Scientist: The target is an Asp23/Gls24 family envelope stress response protein from Dialister: MVEDLHSVVSDEELYLKIEEIILAIPEVKGFTSEGLQHIVKGITSAFGKKVHKGILIRHDKNGMTINIFISLIYGCHVHEVGYLVQKQVQREILLLTDEPVLSVDVAVTEVIK

The starting design is a 73-residue minibinder: SLIKSLEELAKFAKKNGFIKQYNQLESIIKKLKKKPELKEKYKDKIYDILEAVIRLAASKGGYRIPNGNSPYQ

Structure prediction before any mutation:
């Protein structure tokens, strides 16, 4: 049962894993739609992609970039939580795929009481 | 529609001073209005522009953490 993790990983599996990681962090309230998410949704839908709120993965010949847009709970340490999100996503995605992760950019677009 | 979404992205880019991305988007929008069948030709460029706008907006209005570095300041 060793045998097939990275040879079969689809973009959908990457998106679902990122969602799982991030929603497990207690300080994260959710993915945001402020300002840009509806635009991202419109563009990705036009090219036949499933919509994943607050996450954008782009593949290049040298690897992938991951952009994450989240809201956090008021009173948390925003910088530390953002770093935790970045670290956990990078670590877990590299376990799923042989494709290099060029960047994981985290934007905390709002803090919600 | 794709064109409406690109128009909204262009408006966002212009409002925030991302003039390079605004100009690139307006050029693509004009071409797609004339020949909608070319959308797949511009797919990669559209995603390049979208990512650039997202990164610029995060740098100005949000908290951004680059890959592999601690941006803690």

Every structure and outcome here is a computed prediction, not a laboratory measurement.

The first round is Lys39Met, in binder helix 3. The lysine rests against target Phe47 and hydrogen-bonds to the backbone of target Ala46. What happens to binding?

Colleague: It is predicted to stay level, so the starting design remains the parent, our best so far. Methionine keeps the Phe47 contact without the hydrogen bond, suggesting that bond adds little.

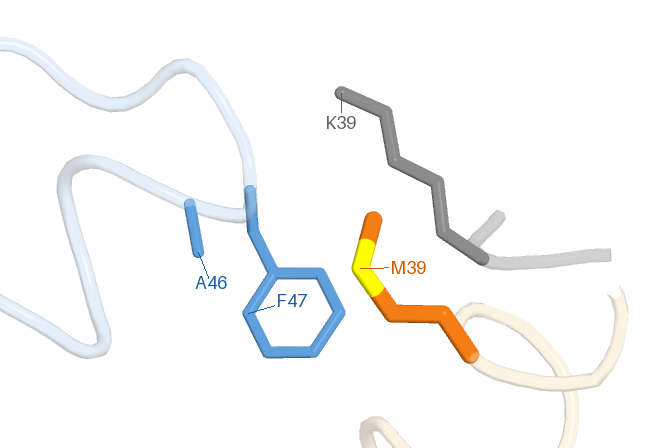
Lys39Met beside target Ala46 and Phe47, with the old side chain gray, the new one orange and target residues blue. Dashes in these pictures mark polar contacts in a single prediction; some don't hold up in repeat predictions, and the text doesn't count them.

Scientist: Tyr63, on the binder's strand, touches target Val78 and pairs backbones with target Val108. Weaker or stronger with Tyr63Phe?

Colleague: Neither, by prediction, so the parent stays. Phenylalanine keeps both interactions and also meets target His79. The hydroxyl looks dispensable.

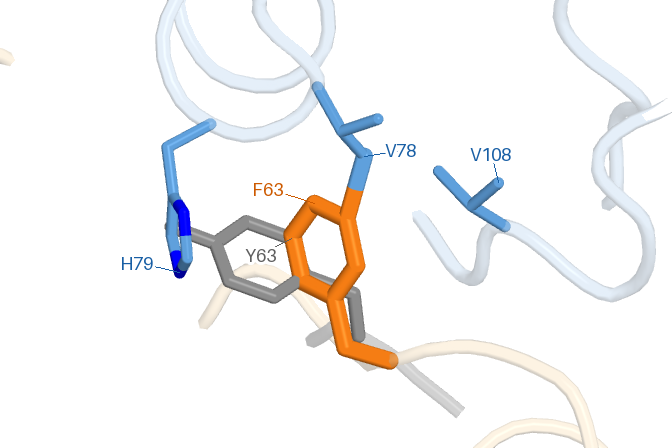
Tyr63Phe with target Val78, His79 and Val108.

Scientist: Arg55Gln removes a salt bridge between binder helix 3 and target Asp105. Is this a stronger or weaker binder than the parent?

Colleague: It is modelled about on par and is not kept. Glutamine hydrogen-bonds to target Asn67 and Asp105, which may compensate.

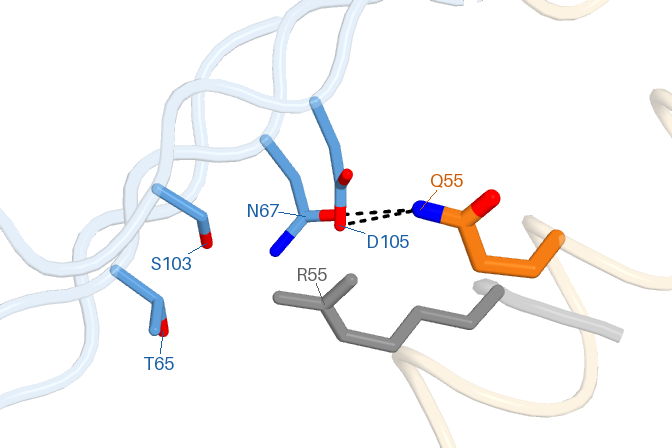
Arg55Gln with target Asn67 and Asp105.

Scientist: Arg55Lys instead preserves the charge facing target Asp105. True or false: it binds less well than the parent.

Colleague: False; predicted binding is just as good, and arginine stays. Lysine keeps the bridge and hydrogen-bonds to target Asn67. Several long polar side chains apparently serve equally here.

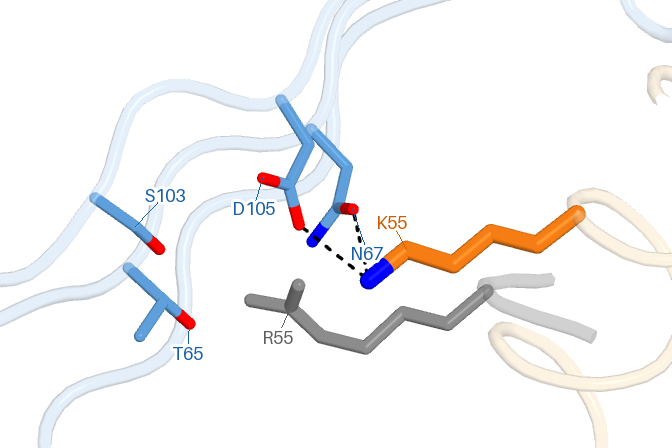
Arg55Lys with target Asn67 and Asp105.

Scientist: Val53Leu enlarges a helix 3 residue that only grazes target Leu36. Beneficial, detrimental or neutral?

Colleague: Neutral in the prediction, and not adopted. Leucine finds no lasting contact, so the position seems peripheral.

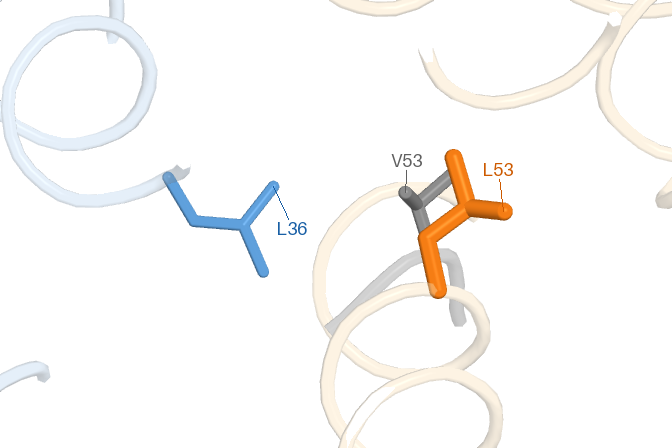
Val53Leu with target Leu36.

Scientist: Binder Leu50, in the same helix, lies against target Val40 and Ile43. Is Leu50Phe positive, negative or null for affinity?

Colleague: Null is the expectation, so leucine stays. The ring covers the same hydrophobic pair, while binder Ile46 loses touch with target Ile43. Extra bulk seems to buy nothing.

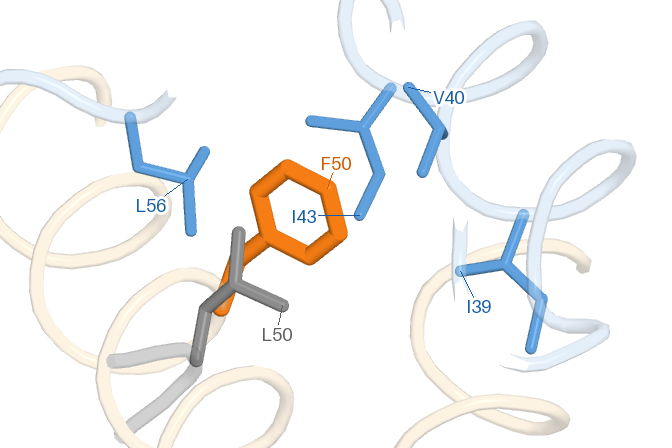
Leu50Phe with target Ile39, Val40, Ile43 and Leu56.

Scientist: Pro71, in a binder loop, leans on target His79. What happens to binding with Pro71Asp?

Colleague: Computed binding holds level, leaving the parent unchanged. Aspartate has no steady partner, though binder Arg64 settles against target Asp105. The proline contact is probably minor.

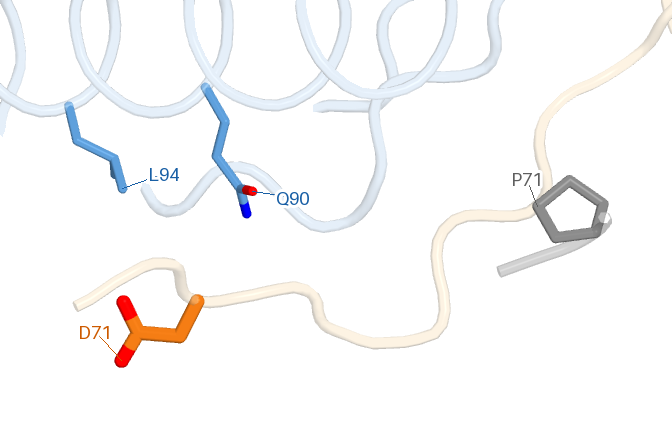
Pro71Asp with target Gln90 and Leu94, the old binder overlaid on the new pose.

Scientist: Arg64Tyr+Ile65Phe changes the binder's strand. Arg64 forms a salt bridge with target Asp105; Ile65 touches target Gly82 and Gln86, its backbone bonding to Gln86 and Val106. Weaker or stronger?

Colleague: Stronger, as modelled, and this becomes the parent. Tyr64 hydrogen-bonds to target Asp105 and lies along Asp105, Val106 and Ala107. Phe65 keeps the backbone bonds and fits against target His79, Gly82, Tyr83 and Val106. Binder Asp44 gains a salt bridge to target Arg58, while binder Arg55 loses its own to Asp105. The rings plausibly cover more surface around the paired strands, but neither mutation can take the credit alone.

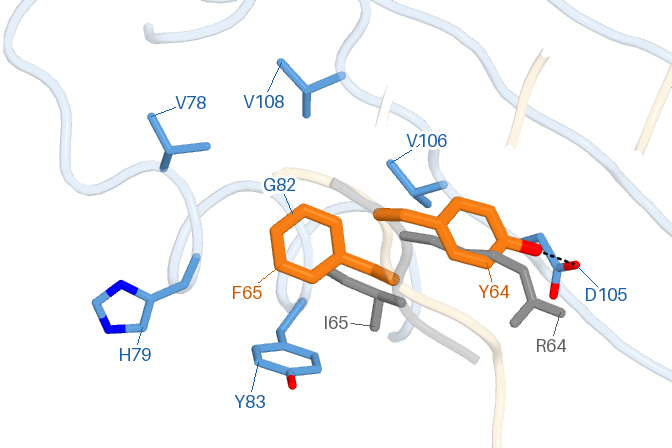
Arg64Tyr+Ile65Phe with target His79, Gly82, Tyr83, Asp105 and Val106.

Scientist: Leu2, in binder helix 1, contacts target Ile43, Ala46 and Phe47. Is the Leu2Tyr variant stronger or weaker than the parent?

Colleague: About equal in predicted binding, and not kept. Tyrosine retains only Ala46. Gains elsewhere, including a backbone bond from binder Gly68 to target Val104, may offset the losses.

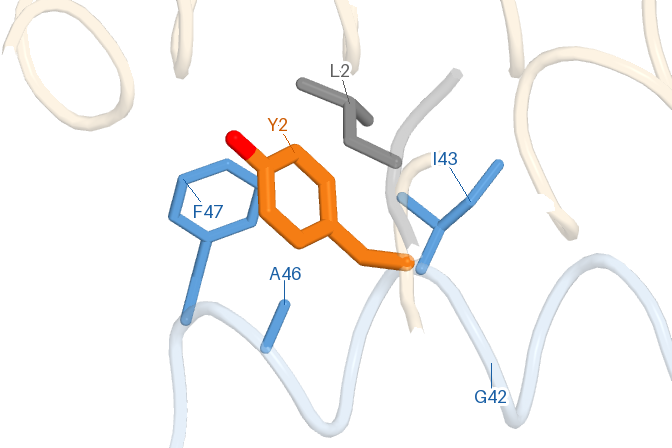
Leu2Tyr with target Gly42, Ile43, Ala46 and Phe47.

Scientist: Binder Tyr47, in helix 3, spans target Ile43, Thr44, Phe47 and Arg58. True or false: Tyr47Thr binds less well than the parent.

Colleague: True, it is predicted to bind less well, so tyrosine stays. Threonine reaches only Arg58, and binder Asp44 loses its bridge to that residue. The short side chain probably leaves the hydrophobic patch uncovered.

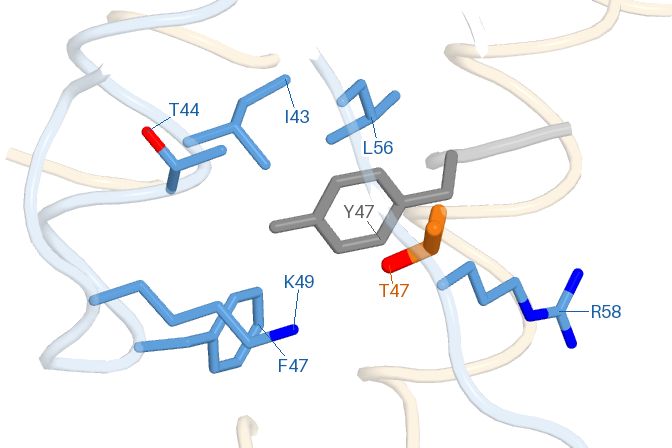
Tyr47Thr with target Ile43, Thr44, Phe47 and Arg58.

Scientist: Glu51, in binder helix 3, has a salt bridge to target Arg58 and a hydrogen bond to target Asn67. Is Glu51Ile beneficial, detrimental or neutral?

Colleague: Beneficial by prediction, and carried forward. Isoleucine gives up both polar bonds and nestles against target Leu56 and Asn67. Burying a charge costs favorable interactions with water, so a nonpolar group may suit this partly hydrophobic strand surface better.

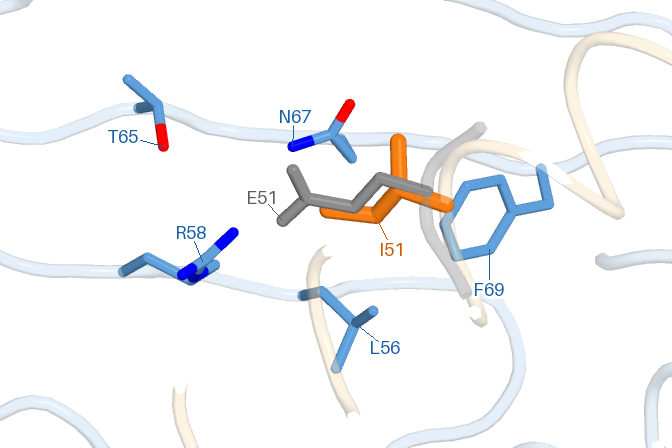
Glu51Ile with target Leu56, Arg58, Asn67 and Phe69.

Scientist: Binder Lys43, also in helix 3, rests on target Phe47, near the like charge of target Lys49. Rate Lys43Asp for affinity: positive, negative or null?

Colleague: Negative, the prediction says, so lysine stays. Aspartate forms a salt bridge with Lys49 and still touches Phe47, while binder Tyr63 loses target Val111. These contacts don't clearly explain the decline.

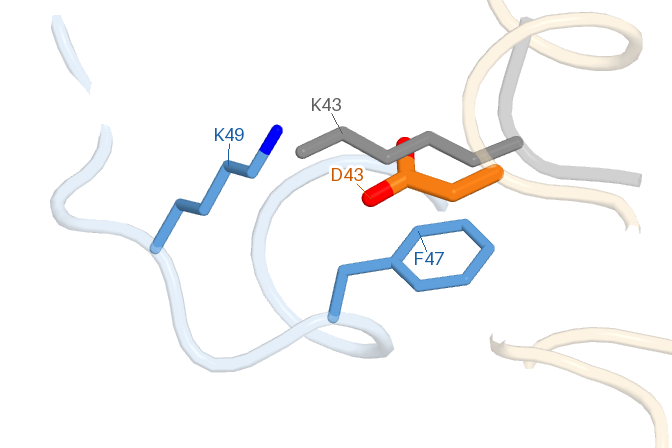
Lys43Asp with target Phe47 and Lys49.

Scientist: Binder Tyr64 now hydrogen-bonds to target Asp105 and lies against it and Ala107. What happens with Tyr64His?

Colleague: Binding is expected to deteriorate, and tyrosine is retained. Histidine makes the same contacts, so the cause is unclear. Shifts elsewhere may matter, including loss of the bridge between binder Asp44 and target Arg58.

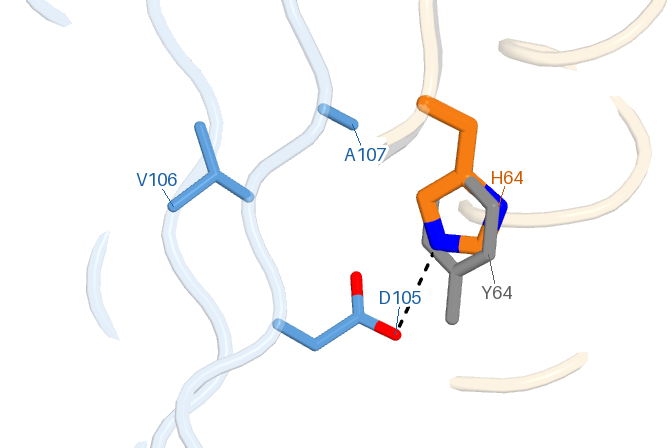
Tyr64His with target Asp105, Val106 and Ala107.

Scientist: Glu40, early in binder helix 3, touches target Phe47. Weaker or stronger with Glu40Pro?

Colleague: Stronger in the prediction, making it the new parent. Proline has no steady target contact, though binder Tyr64 regains target Val106. Proline may stabilize the start of the helix, but the contacts alone don't account for the gain.

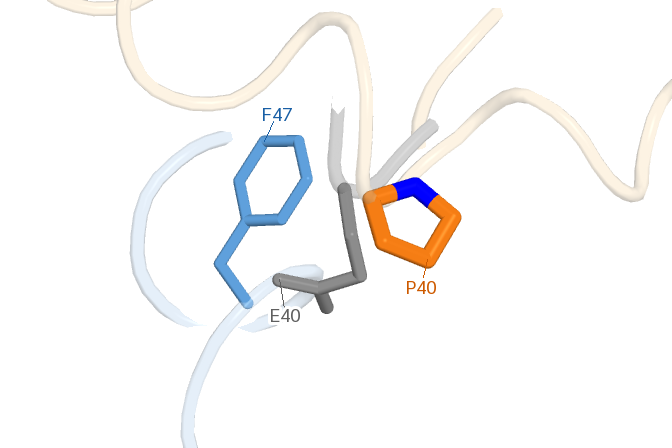
Glu40Pro with target Phe47.

Scientist: Binder Tyr47 currently covers target Ile43, Phe47, Leu56 and Arg58. Is Tyr47Leu stronger or weaker than the parent?

Colleague: Far weaker, as computed, and discarded. Like threonine, leucine reaches only Arg58. Hydrophobicity alone seems insufficient without the ring's length and breadth.

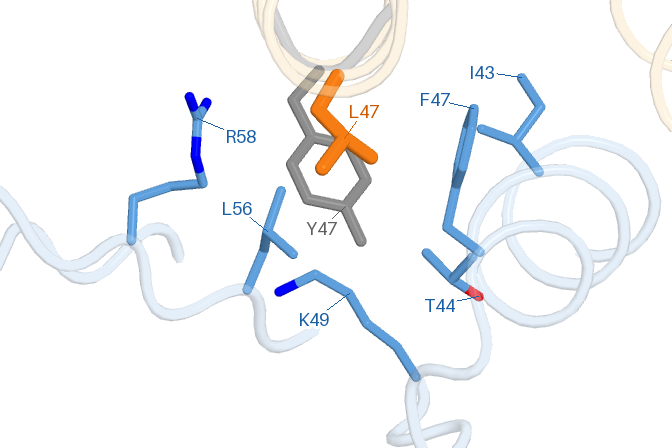
Tyr47Leu with target Ile43, Phe47, Leu56 and Arg58.

Scientist: Ser59, in a binder loop, has no lasting target contact. True or false: Ser59Pro binds less well than the parent.

Colleague: False; it is predicted to bind better and becomes the parent. Proline only brushes target Glu34, Thr109 and Glu110. Binder Tyr47, Ile51 and Ile54 gain target Thr44, Phe69 and Glu34 respectively, while some contacts around the strand lapse. A stiffer loop may seat the helix better.

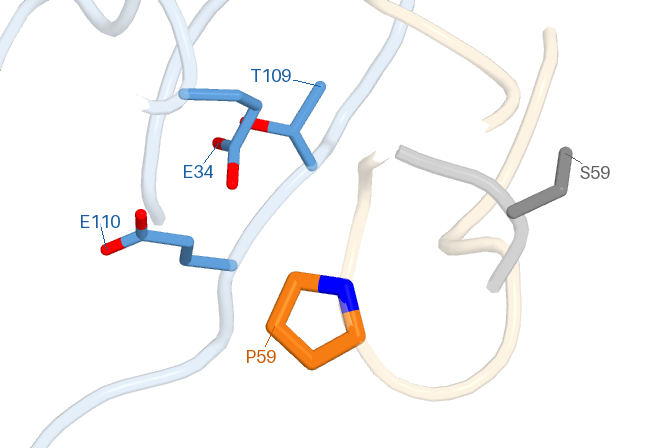
Ser59Pro with target Glu34, Thr109 and Glu110, the old binder overlaid on the new pose.

Scientist: Binder Phe65 contacts target His79, Gly82, Tyr83, Val106 and Val108. Is Phe65Leu beneficial, detrimental or neutral?

Colleague: Neutral as modelled, so phenylalanine stays. Leucine's side chain meets only His79 and Gly82, but the backbone bonds persist. An aromatic ring appears optional here.

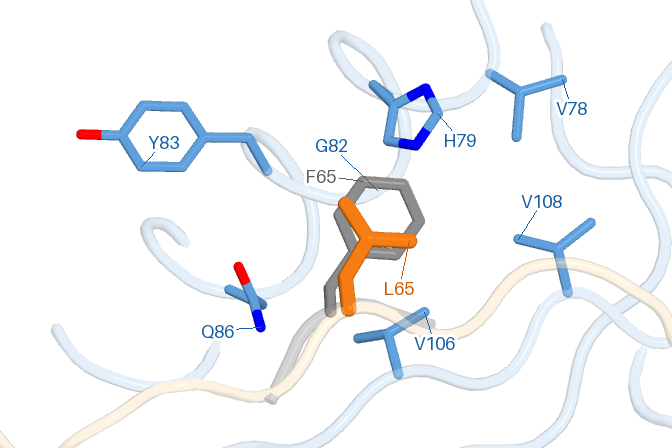
Phe65Leu with target His79, Gly82, Tyr83, Val106 and Val108.

Scientist: Asn69, in a binder loop, skims target Lys87 and Gln90. Is Asn69Lys positive, negative or null for affinity?

Colleague: Null by prediction, and not adopted. Lysine just grazes target Gln90 and Leu102, probably too lightly to matter.

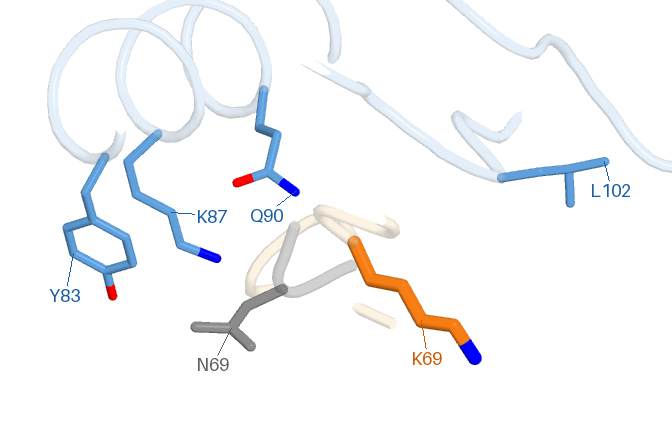
Asn69Lys with target Lys87, Gln90 and Leu102.

Scientist: Which design is best overall?

Colleague: The one carrying Glu40Pro+Glu51Ile+Ser59Pro+Arg64Tyr+Ile65Phe, predicted to bind far better than the start, with a confidently modelled interface: SLIKSLEELAKFAKKNGFIKQYNQLESIIKKLKKKPELKPKYKDKIYDILIAVIRLAAPKGGYYFPNGNSPYQ

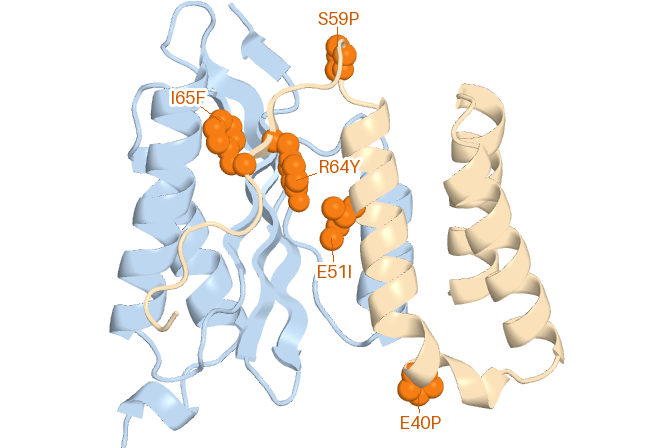
The final complex, with the target pale blue, the binder pale orange and side chains that differ from the start as orange spheres.

Scientist: What does this target want from a binder?

Colleague: The predictions favor hydrophobic helix faces alongside a paired strand. Binder Leu2, Leu6, Leu9, Ile46 and Leu50 cover the target helix bearing Ile39, Val40, Ile43 and Phe47. Binder position 47 does best with tyrosine, reaching from that helix to target Leu56 and Arg58, and position 51 prefers isoleucine to glutamate. Binder Asp44 and Asp48 supply the negative charges for target Arg58.

On the binder's strand, positions 63 and 65 pair backbones with target Val108 and Val106. Tyrosine or phenylalanine serves at 63, phenylalanine or leucine at 65, and tyrosine is favored at 64, over target Asp105 and Ala107. Prolines are favored at binder positions 40 and 59, perhaps for rigidity.

The predictions argue against threonine or leucine at binder position 47, histidine at 64 and aspartate at 43, even though that aspartate gains a salt bridge.